Interviewer: The target is single-stranded DNA-binding protein from Thalassotalea: MGHSTPDHKWQQCQLVLAGNLVAKPDIRYRANPAIPVCEFVIATHHRWFDKSSNSFKDWTTYLTCFAQGDMLEREFIHADKGQLVMLTGKLSGDGNKHLVWVNDISVLGKGLAQSINQLHMQATLVSEVKLMQTQNNVAMAEFTIQCRQSGMPAKYASVQRLVHVFGKSAQYLADKAQTGQQLLLEGHLAQQNEQKQLQLIDTRRVIICPE

The starting nanobody, numbered sequentially along the chain, is: EVQLQASGGGLVQAGGSLRLSCAASGRTSDIFAMAWFRQAPGKEREFVTAIDVNRGILSYTDSVKGRFTISRDNAKNTVYLEMNSLKPEDTAVYYCATATNPSHLSITDEEIYNYWGQGTQVTVSS

Predicted structure:
């Protein structure tokens, strides 16, 4: 049995999160085979100093995560609301619901007001780059990326996300980036609305890969 | 569940100014973006400007950059469009719109807006 053009252009996506469980995990079992599964939410906290108001600002990002398998039957099955967890994962979901696909998870004890939210990934630019600005007139570029990942069921293997790039890099990307190019992204996972499960990527650095 | 009332249109000479207002009422807590679109006679409705109310991101179509300013009341239920240096090409019905269901699409994309005002006429004479 042959295949004519297998796609060997897999892209990496590595997410590290540390945050607090929003609720006690509800572990359930799929049938055939029986595998434990859990969808849960963690809260990650961000604090920054805002020069315009000369004060600290706080922001909480809620991230929906999906985990399965033996990792759920170790410490996580005993976890409670408010406990700190640390996980590694990658982006998943579909156009209506974005998820973090969990690769591994640890329960670390009492919750903290500090968090880790670090994303490093390869991606394909699939939209034009739109140049925008903040209310404080800082340049911002907005575009959509696609990431194709191995090691996941086919229906979850390709994801799209909205990406924001601030500052001088925004103008550079608006001028230079073209649909179809490969990008390297460094940043963190954010959301547009606390009550919706749609994610975007706030970047620290974006690199256009050579052809 | 969101109602939008646009106002402030009218007739103005080229080079003049107008300020449009759009007041939102009803279930406004879910609004994450507010925008102005316009439709000139015989043309398709086009994007003018938008604000992401949660992230503070603004966008303007190229033809209005530097002339139009979108802003929002501290109460966050009213959006304004300050239009300066008006040109006859700006003549259109101006529509305000809001989005309540976040999307992976840009705030410049018309399809994310699920509530629309009735529009207000702006006419710029030579």
């Amino acid at each position: 049995m042959g295949h004519s053009t297998p796609d060997h252009k897999w892209q990496q996506c590595q997410l590290v999160l540390a945050g607090n469980l929003v609720a006690k995990p509800d572990i359930r079992y799929r049938a055939n085979p029986a595998i434990p599964v859990c969808e849960f939410v963690i809260a990650t906290h961000h604090r920054w100093f805002d020069k315009s108001s000369n004060s600290f600002k706080d922001w909480t990002t809620y991230l929906t995560c999906f985990a399965q398998g033996d990792m759920l039957e170790r410490e996580f099955i005993h976890a409670d609301k408010g406990q700190l967890v640390m996980l590694t994962g990658k982006l998943s979901g579909d156009g209506n619901k974005h998820l973090v696909w969990v690769n591994d998870i640890s329960v670390l004890g009492k919750g903290l007001a500090q968090s880790i939210n670090q994303l490093h990934m390869q991606a394909t630019l699939v939209s034009e780059v739109k140049l925008m600005q903040t209310q404080n007139n800082v340049a911002m570029a907005e575009f959509t990326i696609q990431c194709r990942q191995s090691g996941m069921p086919a229906k979850y293997a390709s994801v799209q996300r909205l990406v924001h790039v601030f500052g001088k890099s925004a103008q550079y990307l608006a001028d230079k980036a073209q649909t179809g190019q490969q990008l390297l992204l460094e940043g963190h996972l954010a959301q547009q609305n606390e009550q919706k499960q749609l994610q975007l990527i706030d970047t620290r650095r974006v690199i256009i890969c050579p052809e | 569940e969101v109602q939008l009332q646009a106002s402030g249109g009218g007739l103005v000479q080229a080079g003049g100014s107008l300020r449009l207002s759009c007041a939102a009422s009803g279930r406004t807590s879910d609004i994450f973006a507010m925008a102005w679109f316009r439709q000139a006679p015989g043309k398709e409705r086009e994007f003018v400007t938008a604000i992401d109310v949660n992230r503070g991101i603004l966008s303007y179509t190229d033809s209005v950059k530097g002339r139009f300013t979108i802003s929002r009341d501290n109460a966050k239920n009213t959006v304004y469009l300050e239009m300066n240096s008006l040109k006859p090409e700006d003549t259109a019905v101006y529509y305000c719109a809001t989005a309540t269901n976040p999307s992976h699409l840009s705030i410049t994309d018309e399809e994310i807006y699920n509530y629309w005002g009735q529009g207000t006429q702006v006419t710029v004479s030579s």

Designer: Every structure and effect here is a computed prediction, without experimental confirmation.

Interviewer: In the binder's CDR2, D52 has no steady contact and N54 grazes target Q192 and N193. Is predicted binding enhanced by D52->M with N54->H?

Designer: Yes, enhanced, and this mutant becomes the parent sequence. M52 rests against target H164, while H54 hydrogen-bonds to N193. Both longer side chains probably fill unused space, though their contributions can't be separated.

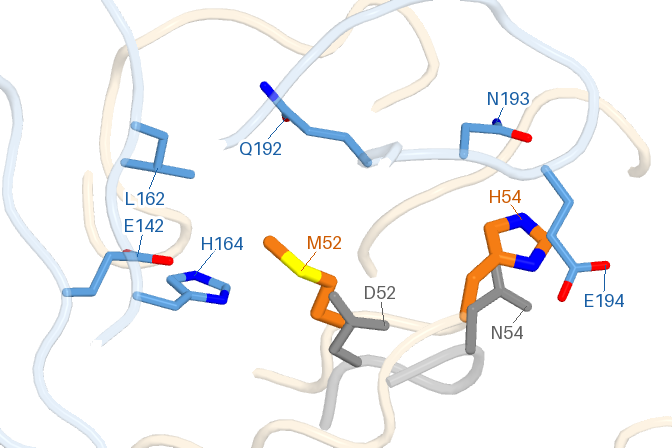
D52->M and N54->H near target H164, Q192 and N193, with old side chains gray, new ones orange and target residues blue. Throughout, dashed lines are the polar contacts of just the one model drawn; the text counts only contacts that most of the models share.

Interviewer: In CDR3, H104 lies against target T144, Q160 and R161, and T108 hydrogen-bonds to K130. With H104->Y and T108->L, is modelled binding tightened or loosened?

Designer: Loosened a great deal, by the look of it. Y104 loses histidine's hydrogen bond to Q160 and its contact with R161, while L108 touches K130 without bonding. Either loss could matter.

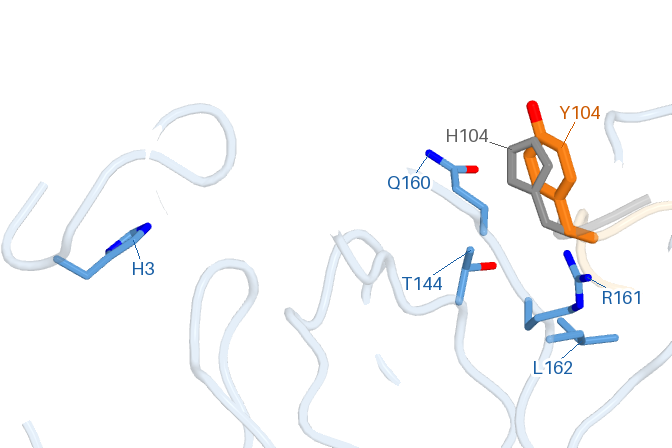
H104->Y beside target T144, Q160 and R161.

Interviewer: CDR3's P102 leans on target L198. Would P102->N be expected to help or hurt the interaction?

Designer: Help, greatly, so it joins the parent sequence. N102 hydrogen-bonds to target Q192, and its neighbours N101 and S103 reach target N96 and G95. An amide offers bonds that proline cannot, and removing the ring may free the loop to settle.

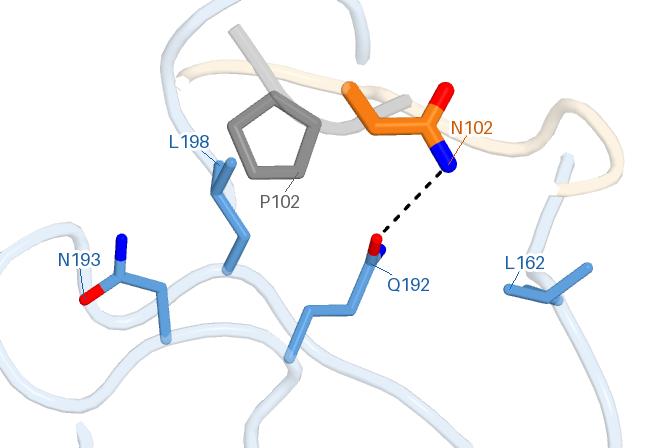
P102->N near target Q192, N193 and L198.

Interviewer: In CDR2, R55 forms a salt bridge with target D202 and a hydrogen bond with H164, while L58 pairs backbones with Q133. Is predicted binding enhanced by R55->Y with L58->Q?

Designer: No, sharply diminished. The mutant has no reliable placement on the target, so its contacts are unknown. Losing the positive charge opposite D202 is a plausible cause, but Q58 may contribute.

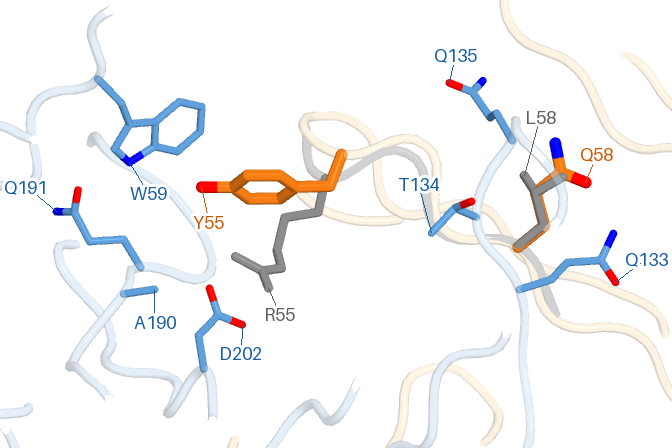
R55->Y and L58->Q laid onto the parent's pose, near target Q133, Q135 and D202.

Interviewer: CDR2's S59 touches target M132, and H104 holds T144 through its backbone. With S59->V and H104->V, is modelled binding tightened or loosened?

Designer: Tightened, by the look of it, and both substitutions enter the parent sequence. V59 stays on M132, now joined by framework F47, and V104 keeps the backbone bond and the packing against T144, Q160 and R161. Valine may suit the greasy methionine better than serine does, but either substitution could be responsible.

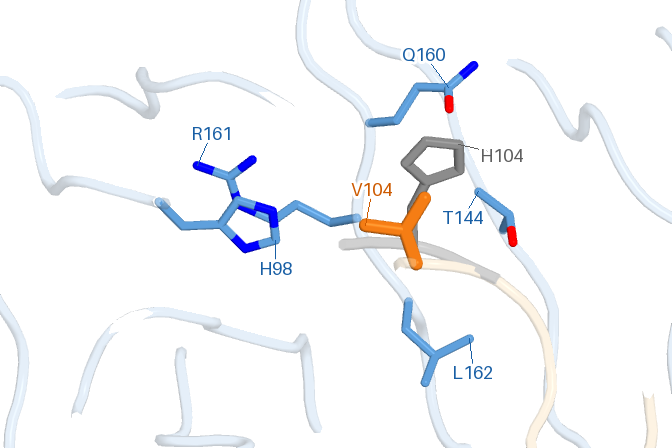
H104->V beside target T144, Q160 and R161.

Interviewer: CDR3's D109 makes a salt bridge with target K130. Would D109->Y be expected to help or hurt?

Designer: Neither, really, so D109 stays. Tyrosine lies against the lysine instead, and that packing perhaps compensates for the lost charge pair.

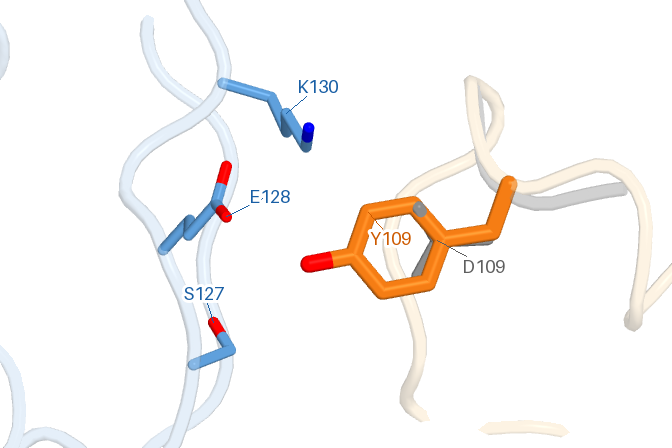
D109->Y near target E128 and K130.

Interviewer: L58 now pairs backbones with target Q135, and CDR3's S106 hydrogen-bonds to E142. Is predicted binding enhanced by L58->F with S106->G?

Designer: No, diminished. F58 preserves leucine's contacts, but G106 only brushes E142, and the binder's salt bridge to K130 disappears. That makes the missing serine hydroxyl the likelier cause, although it isn't isolated.

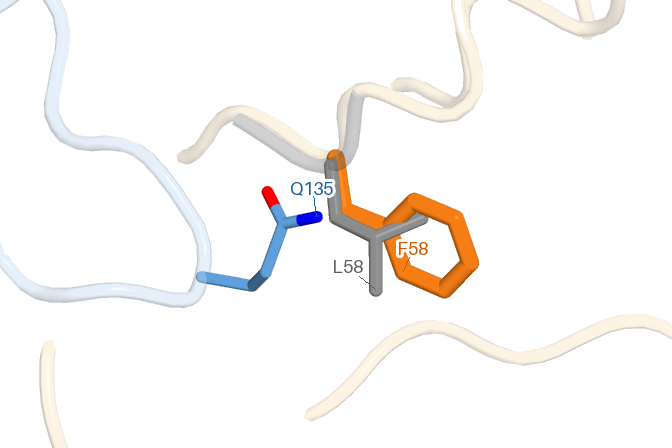
L58->F beside target Q135.

Interviewer: V104 nestles against target T144, Q160 and R161. With V104->W alone, is modelled binding tightened or loosened?

Designer: Loosened severely, by the look of it. Tryptophan reaches further, to target D94 and G95, yet the binder's N102 loses hydrogen bonds it has with N193 and Q197 in the parent sequence. The bulky ring probably shifts the loop, costing more than it adds.

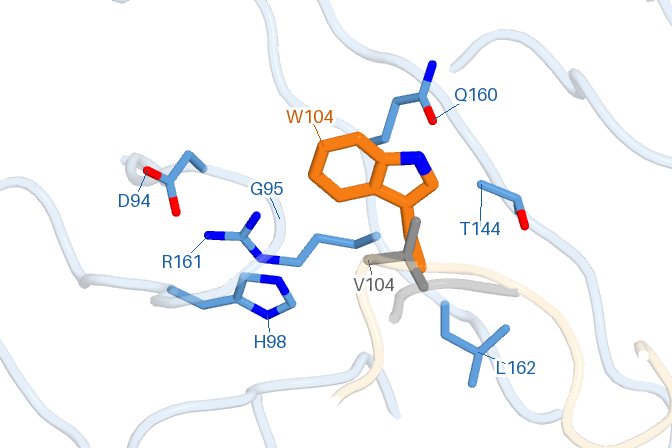
V104->W among target D94, G95, T144, Q160 and R161.

Interviewer: CDR1's S29 bonds through its backbone to target Q195, and R55 engages H164, L200 and D202. Would S29->L with R55->I be expected to help or hurt?

Designer: Hurt. L29 scarcely reaches Q195, and I55 keeps only the contact with L200. Isoleucine seems to mimic arginine's hydrocarbon stem without replacing its charged tip, though the loss at 29 may count too.

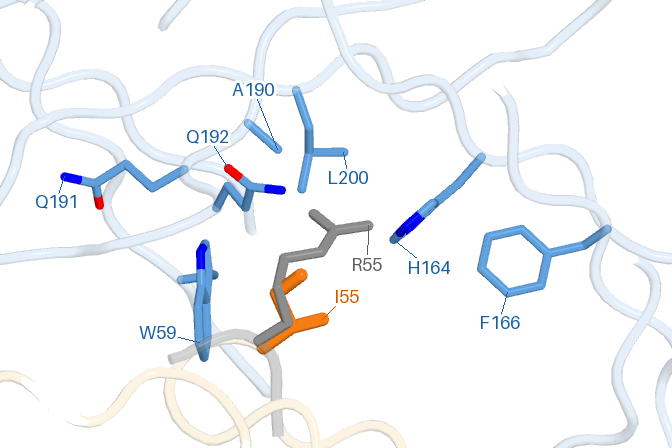
R55->I near target H164, F166 and L200.

Interviewer: Again R55 pairs with target D202, and V104 sits against T144, Q160 and R161. Is predicted binding enhanced by R55->K with V104->F?

Designer: No, greatly diminished. Lysine retains the bonds to D202 and H164 but leaves L200. F104 trades packing on T144 and R161 for target H98, and N102 again loses hydrogen bonds. The resemblance to tryptophan points toward the ring, without clearing lysine.

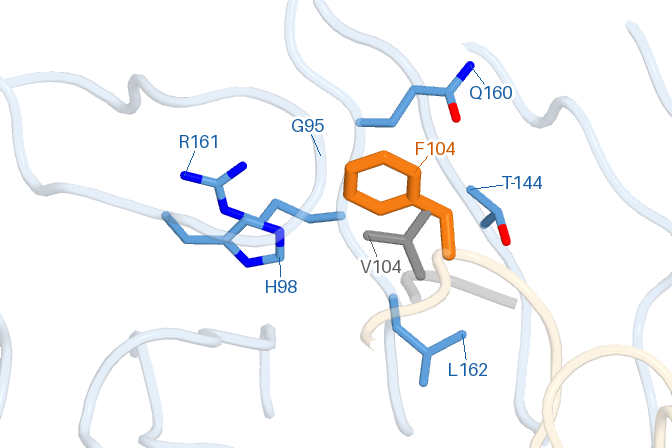
V104->F near target H98, T144 and Q160.

Interviewer: N102 hydrogen-bonds to target N96, N193 and Q197, while CDR3's I107 touches M132 and E142. With N102->Y and I107->W, is modelled binding tightened or loosened?

Designer: Much loosened, by the look of it. Y102 makes only glancing contact, and W107 swaps M132 for L162. Tyrosine probably can't reproduce the small amide's network, though tryptophan may also disturb the loop.

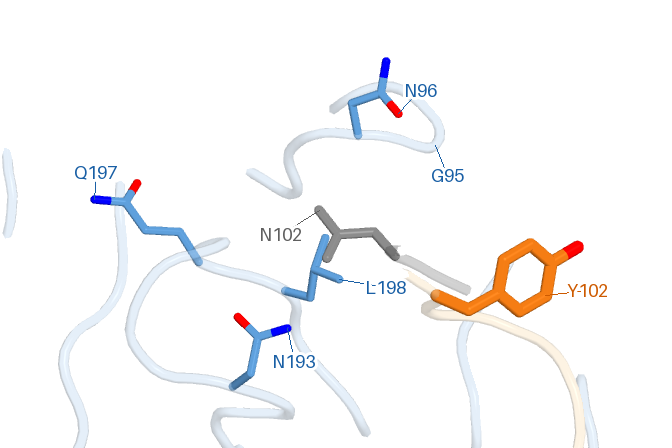
N102->Y near target N96, N193, Q197 and L198.

Interviewer: H54 lies along target Q191 to E194, hydrogen-bonding at both ends, and V104 adjoins T144, Q160 and R161. Would reverting both, H54->N and V104->H, be expected to help or hurt?

Designer: Hurt, considerably. N54 merely skims that stretch, and H104 bonds to Q160 but loses R161. Asparagine may be too short to bridge the site, yet the penalty can't be assigned to either substitution alone.

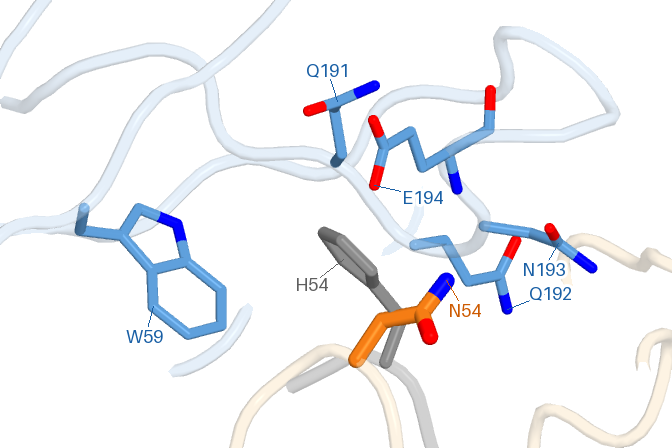
H54->N beside target Q191, Q192, N193 and E194.

Interviewer: S29 has that backbone bond to target Q195. Is predicted binding enhanced by S29->G?

Designer: No, essentially unaltered, and serine stays. Glycine makes the same bond, so the hydroxyl appears dispensable.

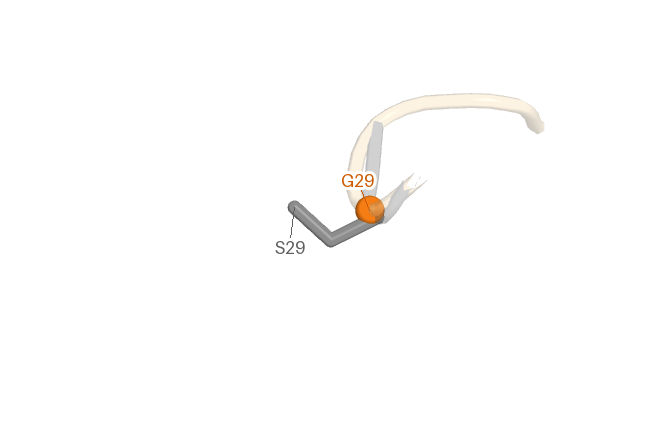
S29->G, with no target residue close enough to be drawn.

Interviewer: CDR2's I57 only lightly touches target T134, Q135, M140 and F166, and D109 pairs with K130. With I57->H and D109->Y, is modelled binding tightened or loosened?

Designer: Loosened markedly, by the look of it. Y109 rests on K130 as before. H57 presses closer to T134, M140 and F166, but the binder's M52 and F47 lose their methionine contacts. Since D109->Y alone changes little, histidine is the likelier cause, perhaps too polar for this hydrophobic patch.

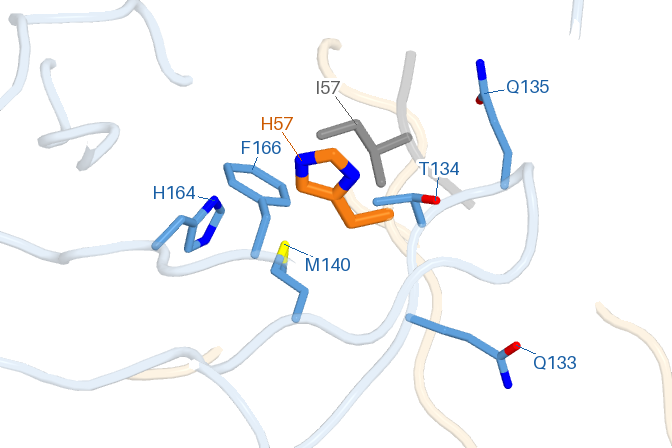
I57->H near target T134, M140 and F166.

Interviewer: N102 links target N96, N193 and Q197, and T108 now touches M132. Would N102->K with T108->W be expected to help or hurt?

Designer: Hurt, substantially. K102 keeps the hydrogen bond to Q197 but drops the others. W108 spreads over target E128, K130 and M132, while the binder's S106 and D109 lose their hold on K130. Both a thinner network and crowding are plausible causes.

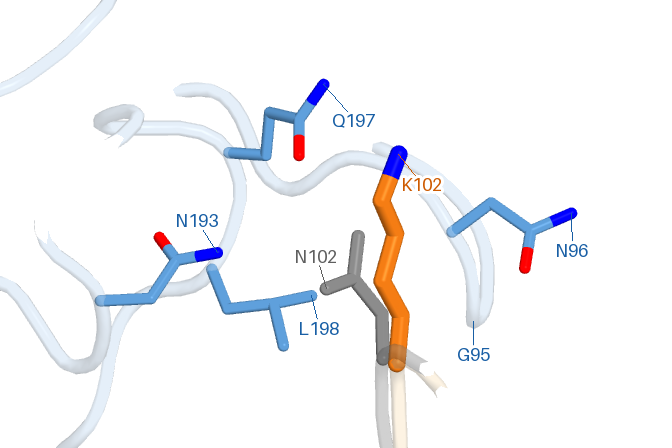
N102->K near target N96, N193 and Q197.

Interviewer: Which design comes out best overall?

Designer: The parent sequence carrying D52->M, N54->H, S59->V, P102->N and H104->V, predicted to bind far better than the start: EVQLQASGGGLVQAGGSLRLSCAASGRTSDIFAMAWFRQAPGKEREFVTAIMVHRGILVYTDSVKGRFTISRDNAKNTVYLEMNSLKPEDTAVYYCATATNNSVLSITDEEIYNYWGQGTQVTVSS

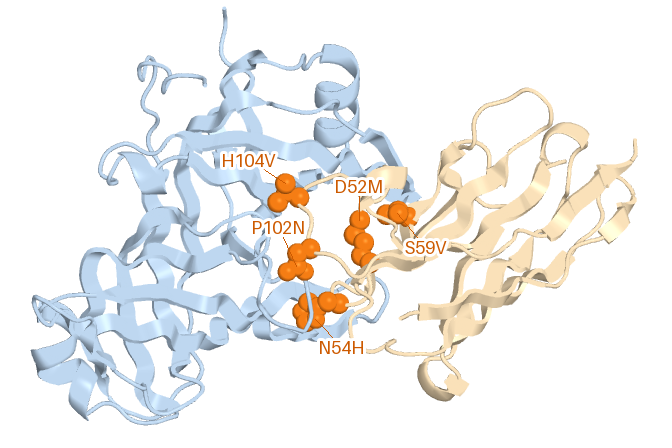
The final complex, with the target pale blue, the binder pale orange and the changed side chains as orange spheres.

Interviewer: So what does this target want from a binder?

Designer: The predictions most clearly favor asparagine at binder position 102, bonding to the target's polar loops at N96, N193 and Q197, and compact valine at 104, against T144, Q160 and R161.

On evidence from paired substitutions, they also favor arginine at 55 opposite target D202, histidine at 54 along Q191 to E194, and serine at 106 facing E142. Hydrophobic side chains at binder 47, 52, 59 and 107 cover the target's M132 and M140, while the backbone at 58 and 60 pairs with Q135 and Q133. Glycine at 29 and tyrosine at 109 are tolerated.

They argue against large rings at 104 and, less certainly, against histidine at 57, extra bulk at 102, 107 or 108, and removing the charge at 55. A larger side chain can touch more of the target and still weaken predicted binding, apparently by displacing its neighbours.